Substitutions in a nanobody against a Sinorhizobium HTH psq-type domain-containing protein

How can one binder suit both a helical surface, where charged groups lie among hydrophobic ones, and an extended, proline-rich stretch with exposed backbone? This site on the HTH psq-type domain-containing protein from Sinorhizobium poses that problem to a nanobody. All structures and outcomes here are computer predictions, not measurements.

Target sequence: MPMPNDVAEIASMIRRLEETGMSRKAIAEGANVGASAITRIMLGDAKSPSFRVVNSIKRFYGETFPNADPPQQRFAPGCAPRAGR

Starting nanobody: EVQLVESGGGLVQPGGSLRLSCAASGFSFSVFWMSWVRQAPGKGLEWVATINGDGDRKDYVDSVKGRFTISRDNAKKSLYLQMNSLRAEDTAVYYCAKTVRMGDILELYYRGQGTLVTVSS

Predicted structure:
């Protein structure tokens, strides 16, 4: 069974995925989990998500940020959000 | 296994047009930002364009704005680059790339073998 610190860990992974511009719907689709599961985790309502949900989110996170395959290159394109003015 | 296969490159005169295609497999194509990057002879990689998973956010390097259009078809797992009003400086090998956007930084994790575009009289 997933431990409570696993919930905090996967919530942090979901936040990082959102920073890439993915909606929660896109994250649910990519991880192959229900969108309500993502929402419950982010609201703090999911105390013990299933082992399958936890592993699916971790798999998708690793697909997005592969630790064993560092980025080939980084760019600083002009797509950055504008500062408020 | 991530696979990206580019096609549609060729020789074209200045002012001409080409449409590049990329067939993607081995990952959740519809949710990832995809990009085109290019490498001119003797130069490093240059970012050209990027598109989000849904296709409703697109960004381009200034030198191609108004001339190039990035698009995707998630049902076909395909990425496209329509290139119009081509110039000699657009000559490069063009790569389809699986990328991740983190704030001001775009990180390239995978690219295909590339397709050569030559713009010459």
């Amino acid at each position: 069974m997933p431990m409570p610190n696993d919930v905090a860990e996967i919530a942090s992974m979901i936040r990082r995925l959102e920073e890439t511009g993915m909606s929660r719907k896109a994250i649910a689709e990519g991880a192959n989990v229900g969108a309500s599961a993502i929402t419950r985790i982010m609201l703090g309502d999911a105390k013990s998500p299933s082992f399958r949900v936890v592993n699916s989110i971790k798999r998708f996170y690793g697909e997005t940020f592969p630790n064993a395959d560092p980025p080939q290159q980084r760019f600083a394109p002009g797509c950055a959000p504008r500062a408020g003015r | 296994e991530v696979q990206l296969v580019e096609s549609g490159g060729g020789l074209v005169q200045p002012g001409g047009s080409l449409r590049l295609s990329c067939a993607a497999s081995g990952f959740s194509f519809s949710v990832f930002w995809m990009s085109w990057v290019r490498q001119a002879p003797g130069k490093g990689l240059e970012w050209v364009a990027t598109i989000n998973g849904d296709g409703d956010r697109k960004d381009y390097v200034d030198s191609v704005k108004g001339r190039f259009t990035i698009s995707r078809d998630n049902a076909k797992k395909s990425l496209y680059l329509q290139m119009n009003s081509l110039r000699a400086e657009d000559t490069a090998v063009y790569y389809c790339a699986k990328t991740v956007r983190m704030g001001d930084i775009l990180e390239l994790y995978y690219r295909g073998q590339g397709t050569l575009v030559t713009v010459s009289s």

Numbering runs sequentially along each chain, not by an antibody scheme. Every substitution is in the nanobody, either in its binding loops (CDR1 to CDR3) or its supporting framework. Each variant is built on and compared with the template, the best design so far.

1. Q: Leu108 in CDR3 pairs its backbone with target Gln72 and Gln73 and rests against Gln72 and Phe75. What does L108M do?

A: Predicted affinity is about the same, and the template stays. Methionine gives up the packing against Gln72 but keeps the Phe75 contact and the backbone hydrogen bonds, which probably matter more.

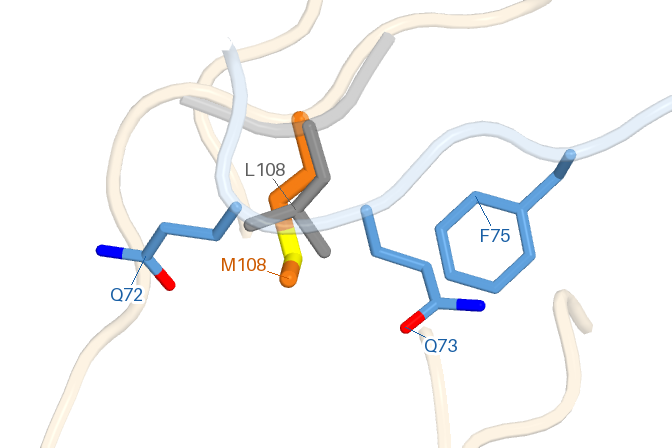
L108M is shown with the old side chain in gray, the new in orange, and target Gln72, Gln73 and Phe75 in blue. Dashes in these pictures mark polar contacts in a single prediction; the text goes by what most predictions agree on, which may be fewer bonds.

2. Q: Phe32 in CDR1 sits against target Met22, Phe60, Glu63 and Thr64, while Met102 in CDR3 touches target Phe65. How do F32Y and M102E fare together?

A: The variant ranks higher and becomes the template. Tyr32 keeps the packing and adds hydrogen bonds to Glu63 and Thr64. Glu102 still touches Phe65 and forms a salt bridge with target Arg16, despite the like charge of target Glu19 nearby. Either set of new polar contacts could explain the gain.

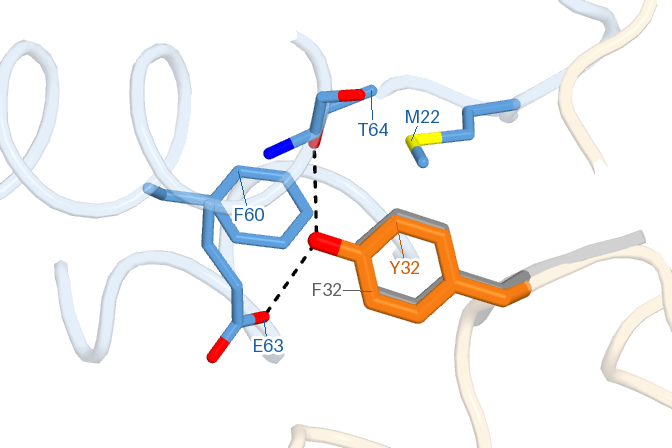
F32Y is shown with target Met22, Phe60, Glu63 and Thr64.

3. Q: In CDR2, Asp56 has no lasting contact with the target, and Arg57 lies against target Gly84. What follows from D56E with R57L?

A: The ranking hardly moves, and neither is kept. Glu56 also finds no stable partner, and Leu57 only grazes target Arg82, suggesting that these positions are peripheral.

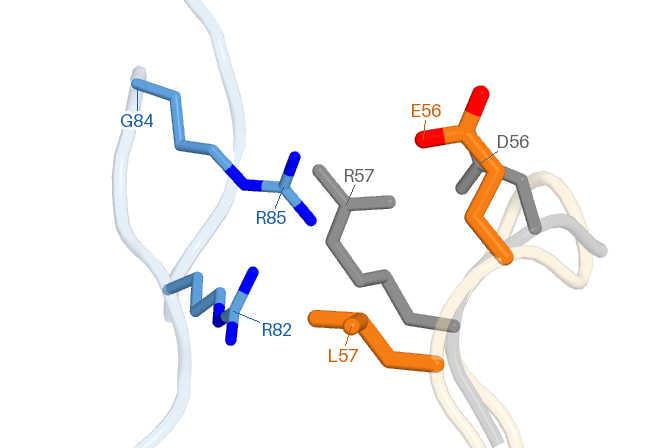
D56E and R57L appear with target Arg82, Gly84 and Arg85.

4. Q: In CDR3, Asp104 touches target Ala80. Tyr109 lies against target Pro66, Pro70 and Pro71, and its backbone hydrogen-bonds to Gln72. What is the effect of D104S with Y109L?

A: Predicted affinity decreases sharply, so the template stands. The nanobody cannot be placed reliably, leaving no new contacts to read. Aromatic rings stack well on prolines, so losing the tyrosine is a plausible cause, though D104S may contribute.

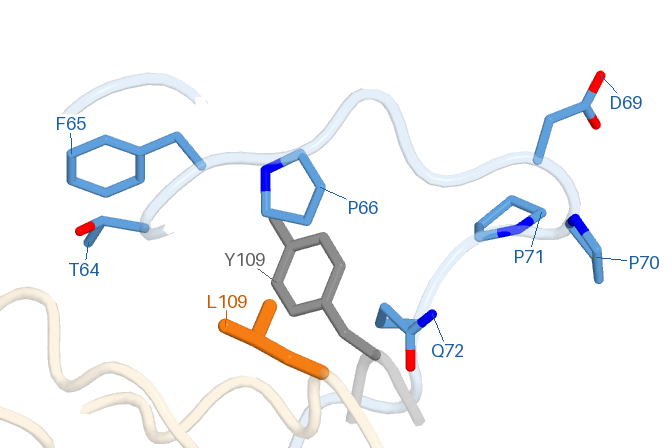
Y109L is drawn with target residues including Pro66, Pro70, Pro71 and Gln72.

5. Q: Ser28 and Ser30 in CDR1 hydrogen-bond to target Glu63 and Glu29, respectively. How does a variant with S28Y and S30F compare?

A: It ranks lower and is dropped. Tyr28 leans on target Glu29 and Gly30, Phe30 has no lasting partner, and both serine bonds disappear. Nanobody Tyr32 also loses its contact with target Phe60 and its bond to the Thr64 backbone. The added bulk may shift the loop.

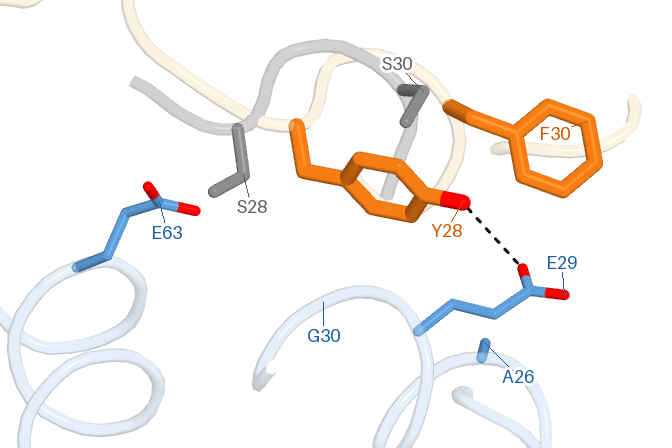
S28Y and S30F appear with target Ala26, Glu29, Gly30 and Glu63.

6. Q: Asn52 in CDR2 makes no consistent contact with the target. What does N52E do?

A: The substitution is computed to be roughly neutral and is not carried forward. Glu52 merely brushes target Gly21, so its charge apparently finds little to pair with.

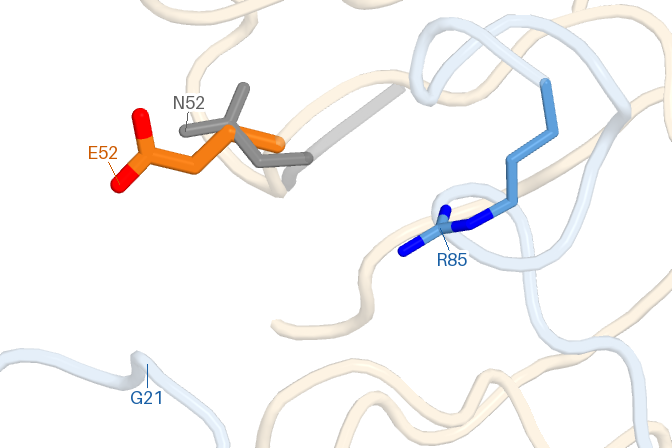
N52E is shown with target Gly21 and Arg85.

7. Q: Tyr32 contacts target Met22, Phe60, Glu63 and Thr64, hydrogen-bonding to the last two. Arg101 in CDR3 rests on target Pro81. What happens with Y32L and R101H?

A: The result is a predicted loss, and the template is unchanged. Leu32 reaches only Met22 and Phe60, while His101 makes a glancing contact with target Thr20. Losing the hold on Glu63 and Thr64 is a likely cost, but this pair cannot separate the two effects.

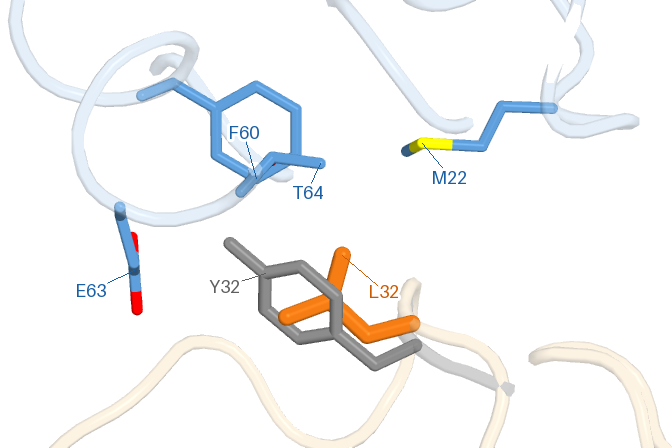
Y32L appears with target Met22, Phe60, Glu63 and Thr64.

8. Q: Trp33 in CDR1 hydrogen-bonds to the backbone of target Thr20. How does W33R fare?

A: Predicted affinity increases, and Arg33 joins the template. The arginine only skims target Thr20 and Pro81, and the hydrogen bond is gone. These contacts do not explain the gain.

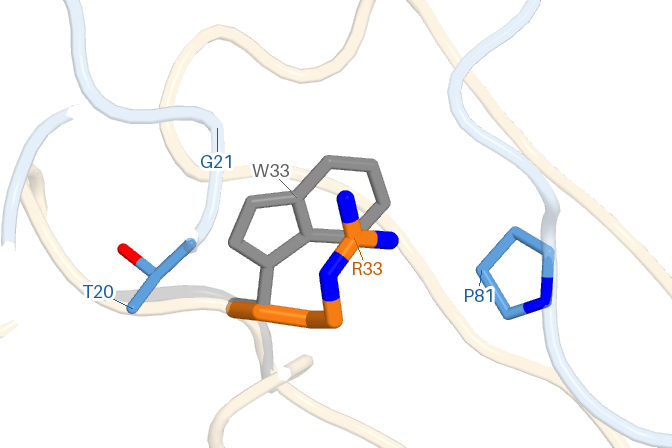
W33R is drawn with target Thr20, Gly21 and Pro81.

9. Q: Asp59 in CDR2 sits against target Pro81. What follows from D59Y?

A: The variant ranks far lower and is set aside. No dependable binding arrangement emerges. The ring may be too large, or the lost charge may matter; a nearby proline is evidently not enough to favor an aromatic residue.

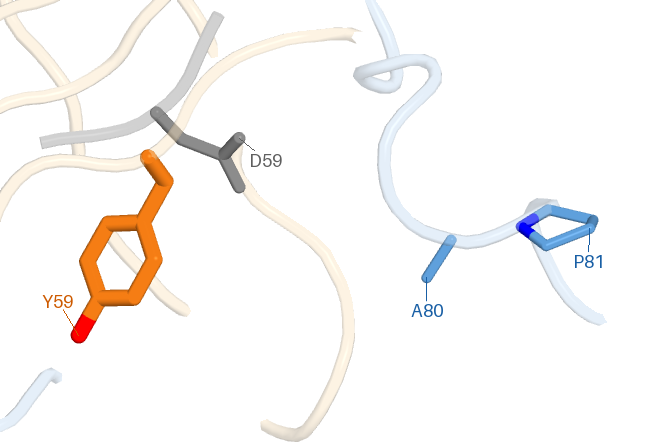
D59Y is shown with target Ala80 and Pro81.

10. Q: Glu102 pairs with target Arg16 and touches Phe65, while Tyr109 meets target Pro66, Pro70, Pro71 and Gln72. What do E102V and Y109R do together?

A: They are computed to be strongly unfavorable, and neither is kept. The complex is too uncertain for contacts to be assigned. Arginine may be a poor replacement for a ring against the prolines, but valine also removes a salt bridge, so the cause is not isolated.

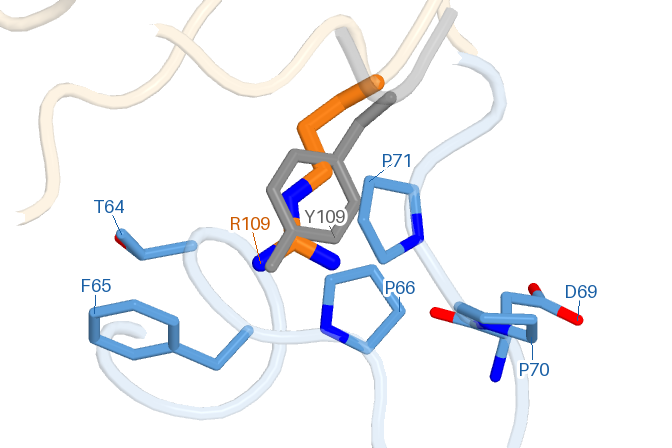
Y109R appears with target residues including Pro66, Asp69, Pro70 and Pro71.

11. Q: Glu102 has its salt bridge to target Arg16 and its contact with Phe65. What is the effect of E102L alone?

A: Predicted affinity holds about level, and the template retains glutamate. Leu102 keeps the Phe65 contact. Elsewhere in the nanobody, Arg33 gains a bond to the backbone of target Thr20, and Arg101 leaves target Pro81. The salt bridge appears dispensable, which points toward Y109R in the previous loss, although valine need not behave like leucine.

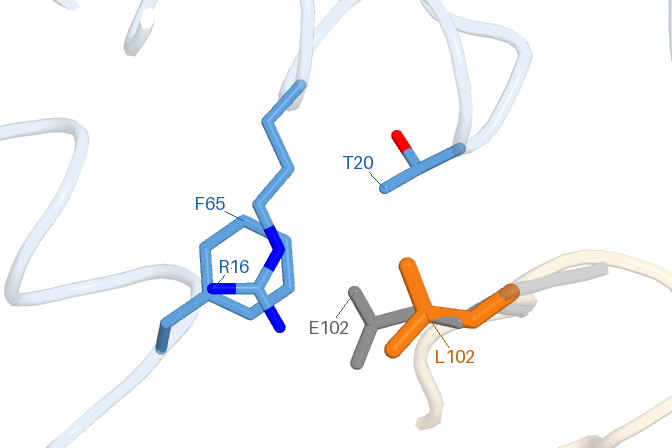
E102L is drawn with target Arg16, Thr20 and Phe65.

12. Q: Tyr32 still nestles among target Met22, Phe60, Glu63 and Thr64, bonding to the last two. How does Y32L fare alone, on the template that now carries Arg33?

A: It brings a large predicted loss and is discarded. No trustworthy placement of the nanobody is found. This time the loss belongs to position 32, probably because leucine offers neither a flat ring nor a polar group for Glu63.

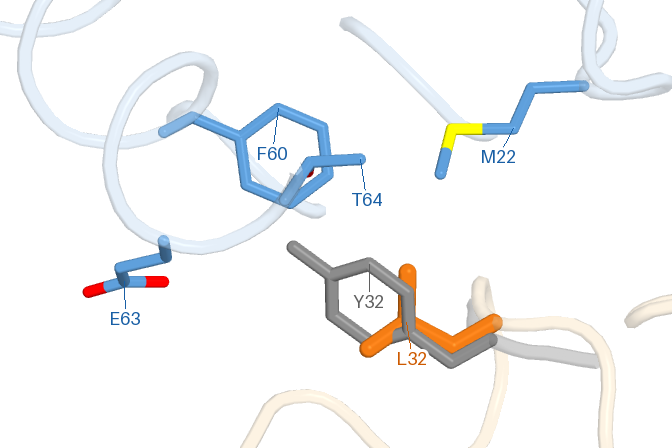
Y32L is shown with target Met22, Phe60, Glu63 and Thr64.

13. Q: Ile105 in CDR3 lies against target Arg74 and Ala76. What does I105K do?

A: Predicted affinity decreases, so isoleucine stays. Lys105 makes only faint contact with target Arg74 and Phe75, and nanobody Val100 loses touch with target Phe65. Trading hydrophobic packing for a positive charge near an arginine is the likely penalty.

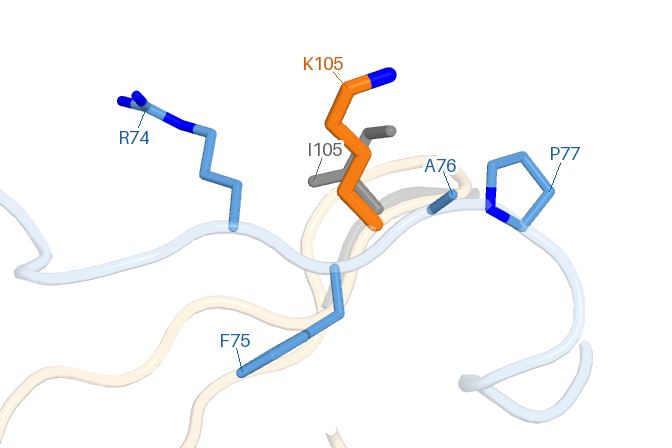
I105K appears with target Arg74, Phe75, Ala76 and Pro77.

14. Q: Tyr32 touches target Met22 and Phe60 and both packs against and bonds to Glu63 and Thr64. What follows from Y32H?

A: This is a predicted gain, and the variant becomes the template. His32 keeps the packing against Phe60, Glu63 and Thr64 and the bond to Glu63, but gives up Met22 and the bonds to Thr64. Nanobody Tyr110 gains contact with target Pro66, while Arg57 leaves target Arg85. A smaller polar ring may let the interface settle better.

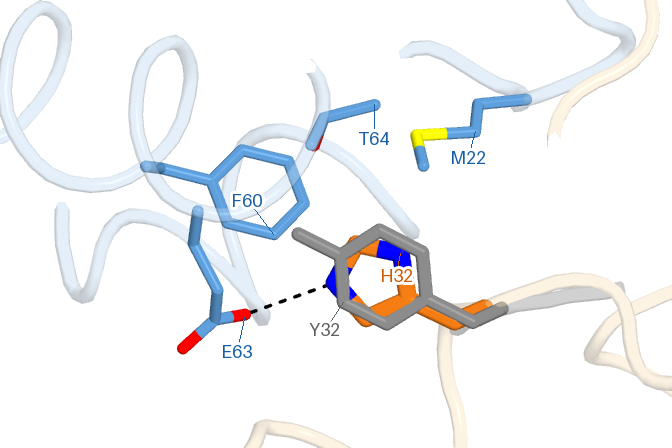
Y32H is drawn with target Met22, Phe60, Glu63 and Thr64.

15. Q: Tyr109 spans target Pro66, Pro70 and Pro71, with its backbone bonded to Gln72. How does Y109M compare?

A: The variant ranks much lower, and tyrosine is retained. Met109 touches only Pro66. Nanobody His32, Glu102 and Glu107 also lose packing against target Glu63, Phe65 and Pro71, respectively. The broad ring seems to brace the wider interface, consistent with the losses in the variants carrying leucine or arginine here.

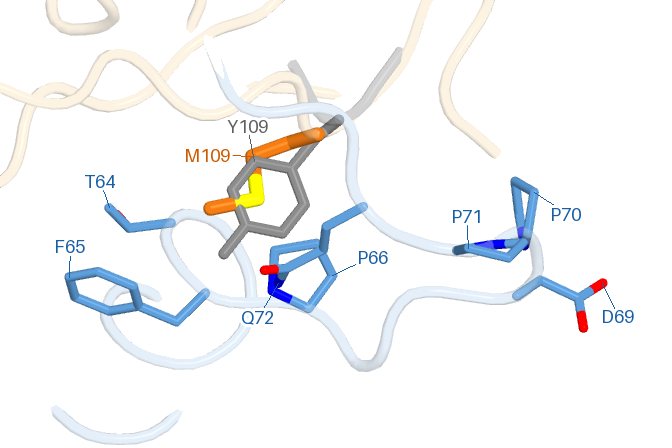
Y109M is shown with target residues including Pro66, Pro70, Pro71 and Gln72.

16. Q: Phe27 in CDR1 rests against target Glu63. What is the effect of F27L?

A: Predicted affinity decreases steeply, and the template stands. Leu27 scarcely reaches Glu63, and nanobody Tyr109 loses target Pro70, although Lys98 gains a bond to the backbone of target Thr64. These changes seem small for such a loss; the phenylalanine may also support the shape of CDR1.

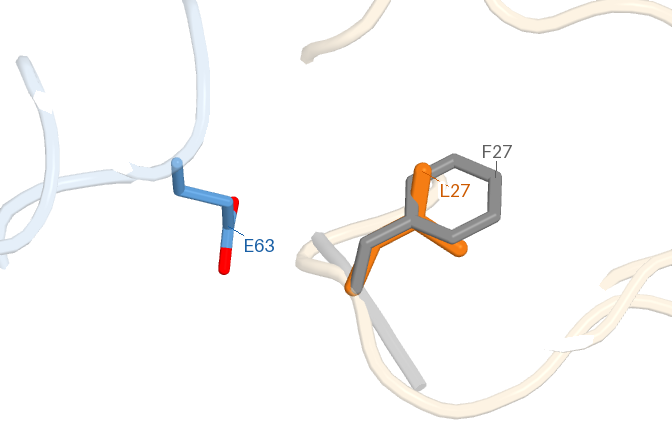
F27L appears with target Glu63.

17. Q: Ser28 hydrogen-bonds to target Glu63 through both its side chain and its backbone. What does S28R do?

A: It is computed to be unfavorable and is not kept. Arg28 retains the backbone bond, lies against target Gly30 and Glu63, and bonds to the backbones of Glu29 and Gly30. Like Tyr28 earlier, it lacks the side-chain bond to Glu63, suggesting that a short, well-placed hydroxyl is worth more here than extra contacts.

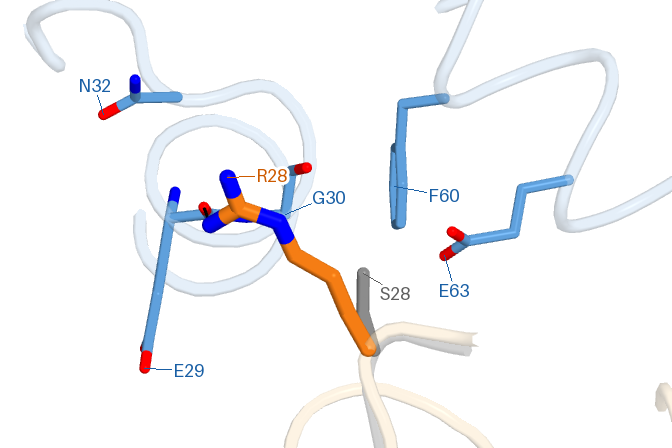
S28R is drawn with target Glu29, Gly30, Asn32, Phe60 and Glu63.

The best design overall is variant 14, which carries F32H, W33R and M102E relative to the start. It ranks far higher than the starting nanobody, and its interface is predicted with moderate confidence.

Final sequence: EVQLVESGGGLVQPGGSLRLSCAASGFSFSVHRMSWVRQAPGKGLEWVATINGDGDRKDYVDSVKGRFTISRDNAKKSLYLQMNSLRAEDTAVYYCAKTVREGDILELYYRGQGTLVTVSS

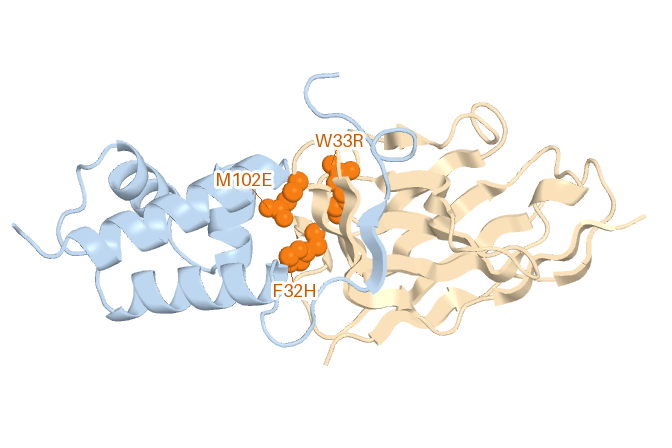
The whole final complex has the target in pale blue, the nanobody in pale orange, and side chains that differ from the start as orange spheres.

On the target's helical surface, the predictions favor a CDR1 gathered around target Glu63: phenylalanine at nanobody position 27, a small hydrogen-bonding serine at 28, and a polar ring at 32, with histidine ahead of tyrosine. Arginine is preferred to tryptophan at 33, for unclear reasons. In CDR3, position 102 accepts glutamate or leucine against target Phe65.

Along the extended stretch, they favor tyrosine at 109 against the target's prolines and a hydrophobic residue at 105 beside target Arg74. Nanobody Leu106 and Leu108 pair with the target's backbone, with methionine tolerated at 108. The salt bridge from nanobody Glu107 to Arg74 persists, as does the packing of framework Val37, Leu45 and Trp47 around target Phe75, though no variant tests these.

The predictions argue against replacing the rings at 27, 32 or 109 with non-aromatic side chains, and against bulk at 28, tyrosine at 59 or lysine at 105.